# Side-chain replacements in a minibinder against a ubiquitin-like domain

The target was a ubiquitin-like domain-containing protein from Agaricomycotina.

Target sequence: MSEDQAQEHQEQKVEDSNPTINIKVATAAGEEVFFKIKRSTKLSKLQGAYANKVGKDVSSIRFLYEGVRINDDDTPASLDMEDNDTIDVMVEQVGGSL

Starting binder sequence: SNVEMFPVPITVKGPSGRTFSIIFEAPLEGRRVDFIAAGVHPKDKPSTAEEDDAEFAAVIAKHERAGKAELLKMVRARLAARQ

A model of the two together, with the target as the first chain:
């Protein structure tokens, strides 16, 4: 009743794993790709899926959430993403150090 | 991490004519196929997030319902060909 709804238990009604959320990946070229992914899945898997879909090397793409680069271990849950949030993508030349 | 999972990318067309890329993961043994992610390029036609979400749900559910056994056959044939 009080605040026991989510105090000690984040396991509200975990039917299995976390439900899926929708994420929009927006590129600097103006393209958008809509993704559906589980909140517990590492965003590195989404990044790989996006790179494969657009035919680019994942290492050549910078993924940003709210202006901050997404780390390999981040998940939608760890970043507290909500349904229909946007990830910004910028394509860069990772080999430019030479 | 305990069980080695192999990605299985599948390409299907949705009711809108858009091409969906769906990634499942499956082990070499057993009958489990896990949904990982699905992606689609929007078309220039007007659509809302709710319409897109409904199409995602329909495409994923149709594939799971209509073709789970077929999906598992495809996964195993693909993995066997790698060997």
């Amino acid at each position: 009743m009080s605040e026991d709804q989510a105090q000690e238990h984040q396991e509200q009604k975990v039917e299995d794993s976390n439900p899926t959320i929708n994420i929009k990946v927006a590129t600097a070229a103006g393209e958008e790709v809509f993704f559906k992914i589980k909140r517990s899945t590492k965003l590195s898997k989404l990044q790989g899926a996006y790179a494969n879909k657009v035919g680019k090397d994942v290492s050549s793409i910078r993924f940003l959430y709210e202006g901050v680069r997404i780390n390999d271990d981040d998940t939608p849950a760890s970043l507290d993403m909500e349904d229909n949030d946007t990830i910004d993508v910028m394509v860069e030349q990772v080999g430019g150090s030479l | 991490s305990n069980v080695e999972m192999f990605p299985v990318p599948i390409t299907v067309k949705g009711p809108s004519g858009r091409t969906f890329s769906i990634i499942f993961e499956a082990p070499l043994e057993g009958r489990r196929v896990d949904f990982i992610a699905a992606g689609v390029h929007p078309k220039d036609k007007p659509s809302t997030a709710e319409e897109d979400d409904a199409e995602f749900a329909a495409v994923i559910a149709k594939h799971e319902r209509a073709g789970k056994a077929e999906l598992l056959k495809m996964v195993r044939a693909r993995l066997a060909a790698r060997q």

Every structure and every verdict on binding here came from computation, and none from experiment.

1. The first candidate combined I22V, E25Y and V40T, and predicted affinity fell far below that of the starting design, which served as the baseline. On the binder's second strand, I22 had made no lasting contact, while E25 had formed a salt bridge with target K45. On the third strand, V40 had shared a backbone hydrogen bond with target F34. The candidate could not be placed reliably on the target, and this result alone could not assign the loss to any one replacement.

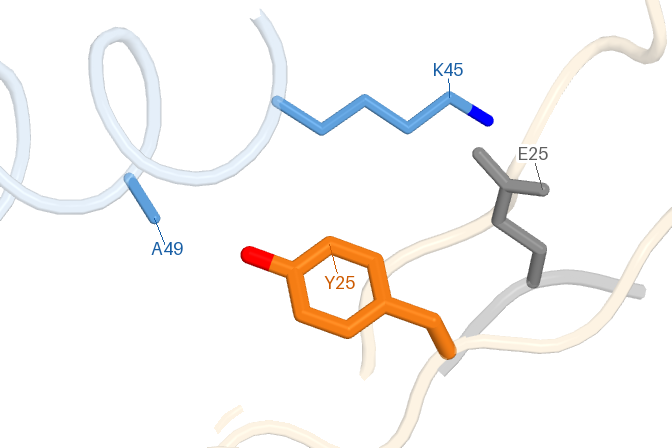
E25Y near target K45 and A49, with the candidate laid onto the baseline pose, the old side chain in gray, the new one in orange and target residues in blue. These views use one predicted model apiece and draw its polar contacts as dashes; only those that persist from model to model count as bonds in the text.

2. With F35Q, G39L and F56G, predicted affinity decreased sharply. Binder F35, on the third strand, had rested against target T20 and K36, and F56, on the first helix, had covered target F34, F35 and K36. Binder G39 had only grazed the target. No dependable complex emerged. Removing the aromatic rings probably gave up buried surface, and leucine may have crowded a spot where glycine let the strand come close.

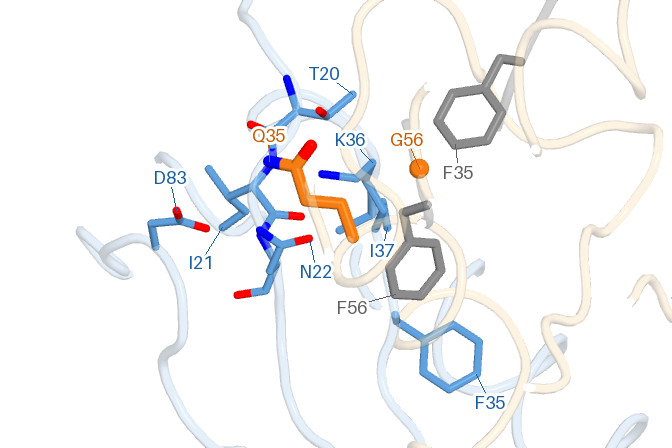
F56G and F35Q laid onto the baseline pose, with target residues including T20, N22, F35 and K36.

3. V40T alone lowered predicted affinity. Valine's hydrogen bond to target F34 had run through the backbone, which threonine also offers, yet the binding mode became uncertain. The two side chains have nearly the same shape, but threonine has a hydroxyl in place of a methyl group, and the starting arrangement may have accommodated that polarity poorly.

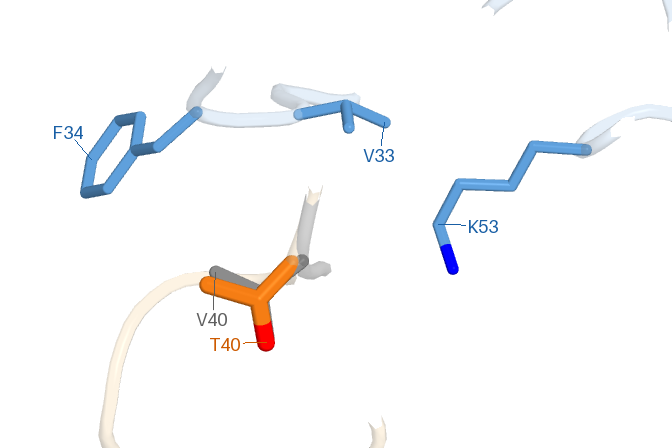
V40T beside target V33, F34 and K53.

4. When E25Y was made by itself, predicted affinity was much lower. Tyrosine removed the negative charge that had paired with target K45, and the model settled on no clear placement. This suggested that the starting arrangement depended on the salt bridge and gave a ring little to do in return.

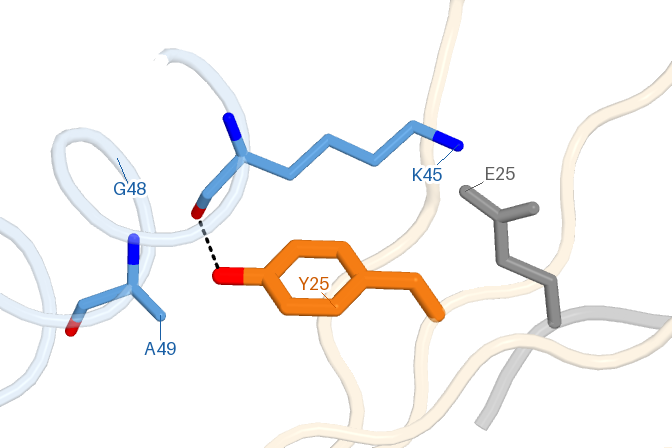
E25Y with target K45, G48 and A49.

5. The next candidate carried A37Y, V40W and P42N, and its predicted affinity fell steeply. Binder A37 had lightly brushed target K36, V40 had paired with the backbone of target F34, and P42, in the following loop, had leaned on target E32 and F34. There was no trustworthy structure from which to read new contacts. Large rings may have obstructed the strand pairing, or losing proline may have loosened the loop.

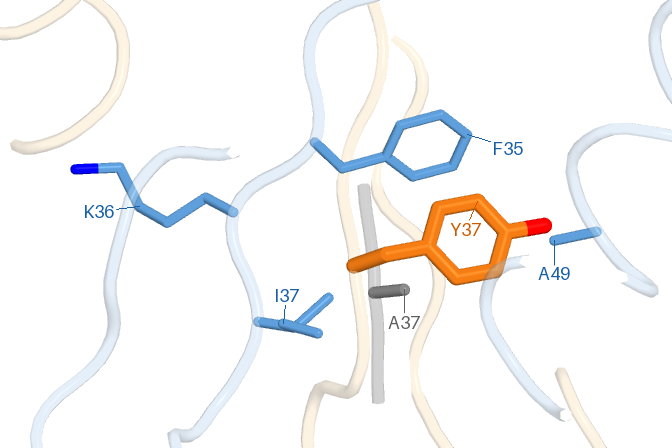
A37Y among target F35, K36, I37 and A49.

6. G39A, V40T and P42K together brought a large decrease in predicted affinity. These replacements altered the end of the third strand and the adjoining loop, which had lain along target E32 to F35, and left the complex poorly defined. The loss exceeded that from V40T alone, so the added methyl at position 39, the flexible lysine at 42, or both probably did further harm. The starting design remained the baseline.

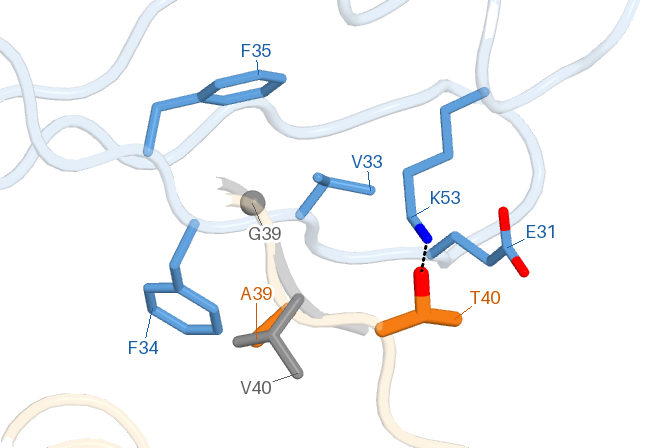
V40T and G39A near target E31, V33, F34, F35 and K53.

7. F20W, P27F and V40T together brought a large increase in predicted affinity. On the second strand, neither F20 nor P27 had kept a steady contact, whereas W20 now lay against target F34 and F27 against target K45. T40, in place of valine's backbone bond to target F34, nestled against target V33 and K53. The binder as a whole shifted: its D34 gained a salt bridge with target K45, and its I36 met target F35 and I37. It gave up the bridge from E25 to target K45, the backbone bond from A38 to target K36, and the contact of H41 with target K53. Aromatic rings suit both a phenylalanine and the hydrocarbon stem of a lysine. Since V40T alone had hurt, one or both new rings likely favored the shift. This candidate became the baseline, carrying all three replacements forward.

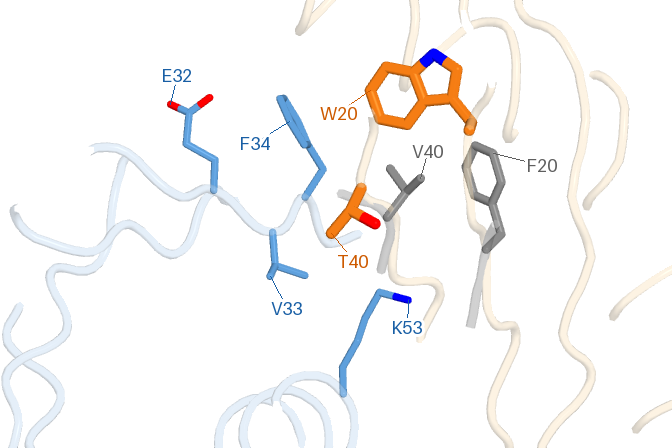
V40T and F20W with target E32, V33, F34 and K53.

8. Adding F35Y, A38K and D53G made predicted affinity fall a long way. Binder Y35 stayed as marginal as the phenylalanine before it. K38 kept alanine's contact with target F35, reached target A49 and K53, and hydrogen-bonded to the backbone of that A49. On the helix, however, G53 lost aspartate's salt bridge with target K24 and most of its contact with target N84, and binder E64 left target K36. The lost bridge, or a new positive charge near target K53, may have outweighed the added contacts.

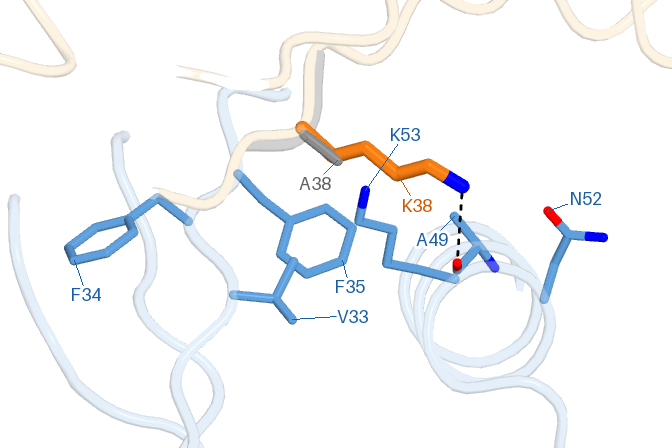
A38K among target residues including F35, A49, N52 and K53.

9. E29D left predicted affinity essentially unchanged. Glutamate, on the second strand, had only skimmed target K45, and the shorter aspartate made no consistent contact. Keeping the charge while trimming a peripheral side chain apparently cost little. The baseline kept E29.

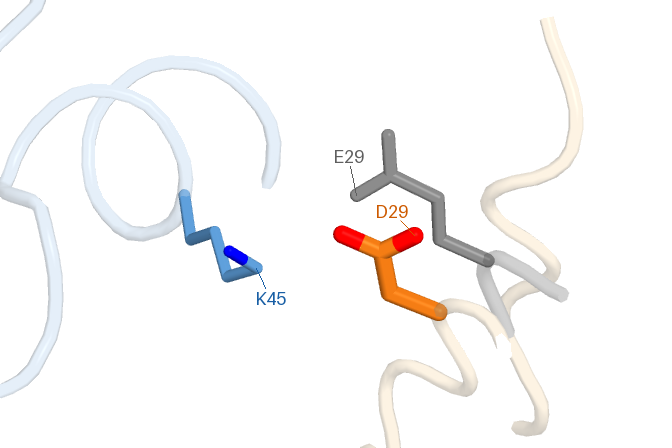
E29D and target K45.

10. For S21Y, F27Q and K43S, predicted affinity was far lower. In the baseline, S21 had just reached target K53, F27 had lain on target K45, and loop residue K43 had formed a salt bridge with target E32 and a hydrogen bond to the backbone of target G30. The candidate had no reliable placement. Loss of the ring, loss of the loop's polar contacts and added bulk at position 21 were all plausible causes.

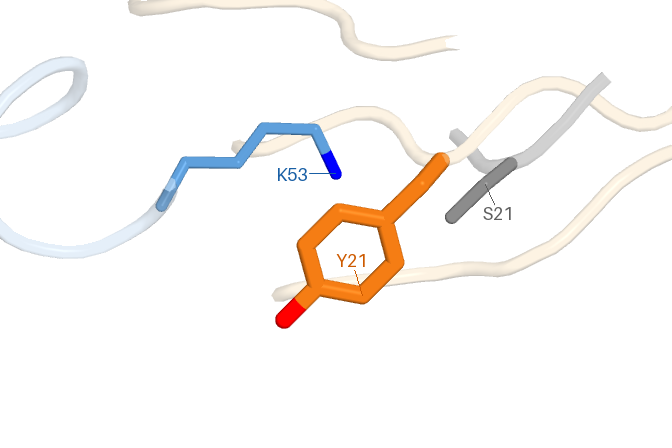
S21Y laid onto the baseline pose, next to target K53.

11. With H41Y, K43H and A57H, predicted affinity decreased. Y41 lay against target F34 as histidine had, and helix position 57 still only brushed target N22. The clearest loss was at position 43, where the shorter, mostly neutral histidine held neither target G30 nor E32. That may explain the decline, which came despite new contacts from binder E25 and F27 to target A49 and a salt bridge from E29 to target K45.

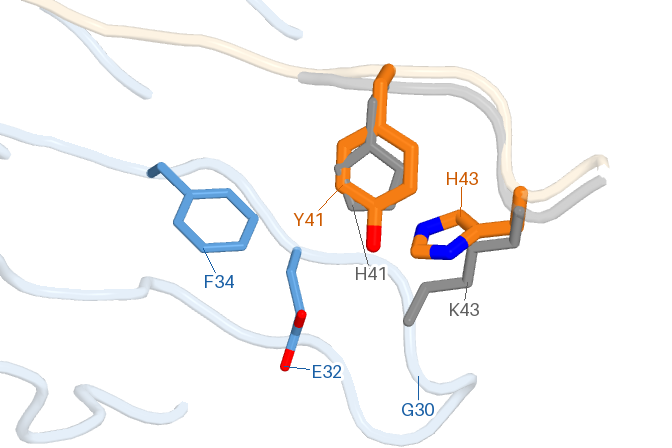
K43H and H41Y with target G30, E32 and F34.

12. The combination of E29D, F35P and D53A sent predicted affinity sharply down. D29 again made no steady contact, and binder P35 rested on target K38, where phenylalanine had grazed target K36 and I37. A53 could not bridge to target K24 and scarcely reached target F34 and N84. Binder H41 also parted from target F34, and E64 from target K36. As E29D alone had been neutral, suspicion fell on the missing charge at position 53 and on proline, which lacks a backbone amide hydrogen and often distorts strands.

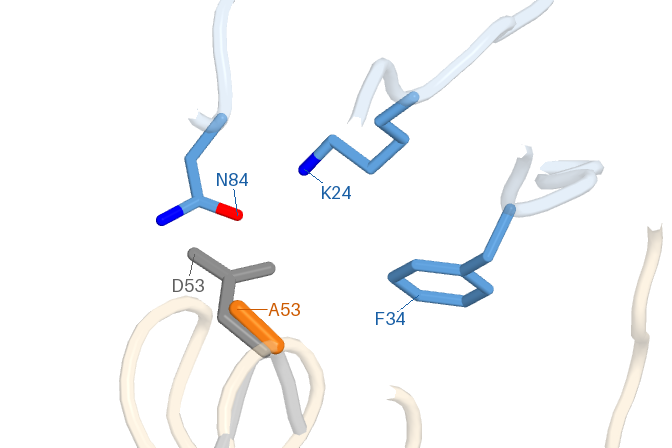
D53A near target K24, F34 and N84.

13. After A57G, predicted affinity held about level. Alanine and glycine alike made only glancing contact with target N22, so the methyl group seemed to matter little. Contacts appeared elsewhere, from binder E25, E29 and I36 to target A49, K45 and L46 respectively, but brought no clear benefit. The replacement was not retained.

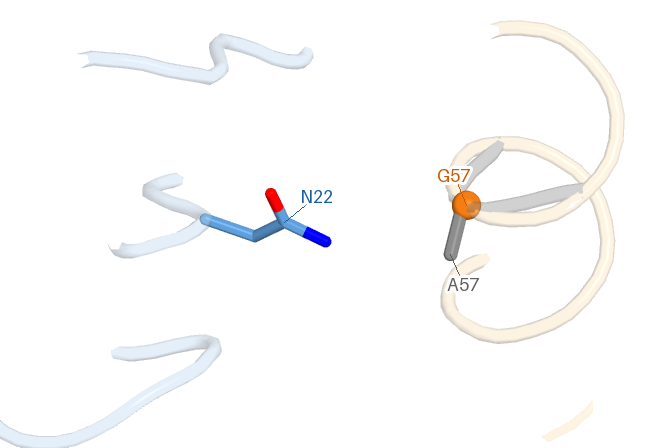
A57G beside target N22, with the baseline binder laid onto the candidate's pose.

14. E25Y was tried on the current baseline, and predicted affinity rose. Glutamate had only grazed target A49. Tyrosine lay against A49 and N52 on the target's helix, hydrogen-bonding to N52 and to the backbone of A49 and K53. Binder S21 also gained hydrogen bonds to target K53 and M5 met target N52, although K43 lost its salt bridge with target E32. The same replacement had been very damaging in candidate 4, when E25 was the partner of target K45. After the shift, binder D34 filled that role, which probably freed position 25 for a side chain able to both pack and hydrogen-bond. This candidate became the baseline.

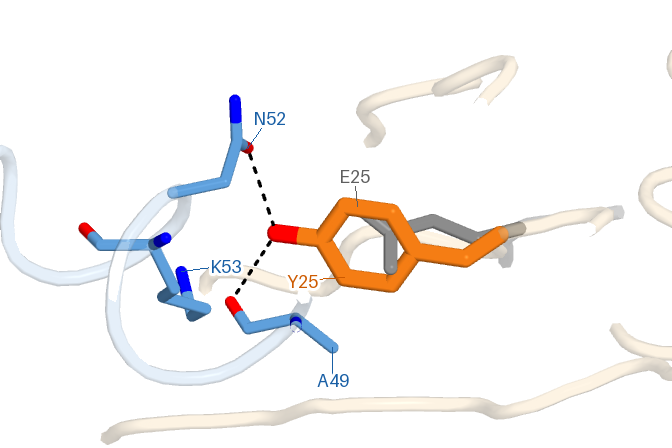
E25Y with target A49, N52 and K53.

15. H41A, D53I and H63F gave a lower predicted affinity. A41 kept little of histidine's contact with target F34. I53 packed against target F34 and N84 but forfeited the salt bridge with target K24, while helix position 63 had no steady contact either way. Binder S21 and I23 lost their hold on target K53, although M5 gained target G48 and A49, and I60 gained target K36. The added nonpolar contacts apparently did not repay what had been removed.

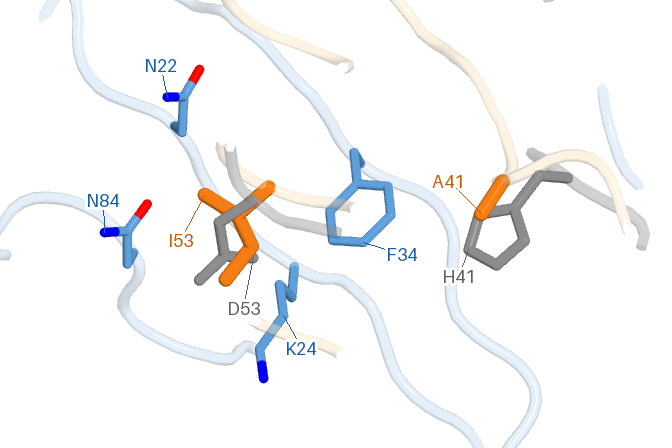
D53I and H41A among target N22, K24, F34 and N84.

16. M5S made no appreciable difference to predicted affinity. Methionine, on the first strand, had touched target N52, while serine kept no contact. That bit of packing therefore seemed dispensable, and the baseline stayed as it was.

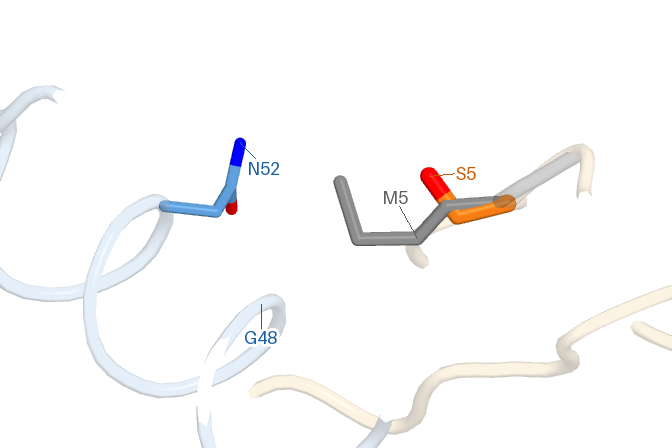
M5S near target G48 and N52.

The best design was candidate 14, which carried F20W, E25Y, P27F and V40T. Its predicted affinity was far higher than that of the starting design, and its interface was modelled with confidence.

Final binder sequence: SNVEMFPVPITVKGPSGRTWSIIFYAFLEGRRVDFIAAGTHPKDKPSTAEEDDAEFAAVIAKHERAGKAELLKMVRARLAARQ

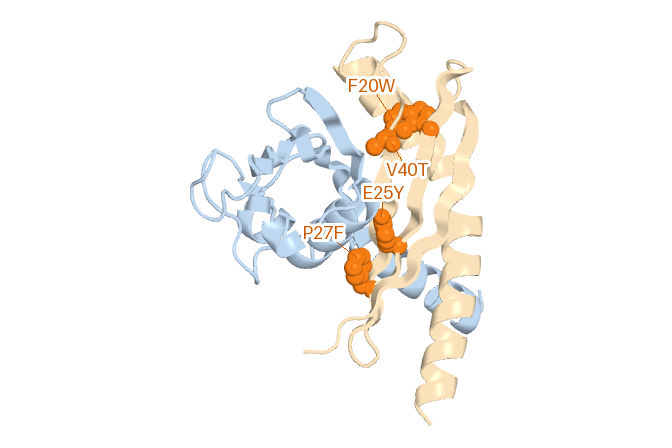
The whole final complex, with the target in pale blue, the binder in pale orange and the side chains that differ from the start as orange spheres.

The predictions favored a binder that paired a strand with the target's own, through backbone hydrogen bonds from binder A37 and G39 to target K36 and F34. Nonpolar and aromatic side chains surrounded this pairing. Binder I36 fitted against target F35, I37, K45 and L46, while W20, H41 and F56 gathered around target F34. Along the target's helix, the favored design had an aromatic ring at binder position 27 against K45 and A49, a tyrosine at 25 against A49 and N52, and a small polar serine at 21 for K53. Charged partners completed the site: binder D34 for target K45, D53 for target K24 and E64 for target K36, with the long K43 reaching the backbone of target G30. Most of these preferences were inferred from contacts or grouped replacements.

The predictions disfavored candidates that enlarged the small residues at binder positions 37 and 39, removed the rings at 27 or 56, shortened K43 or took the acid from 53, although each of those changes came with others. Trimming positions 5, 29 and 57 mattered little. Y25 and T40 appeared in favored designs only alongside W20 and F27, so both are best judged in the arrangement they will occupy, with an acidic partner kept for target K45.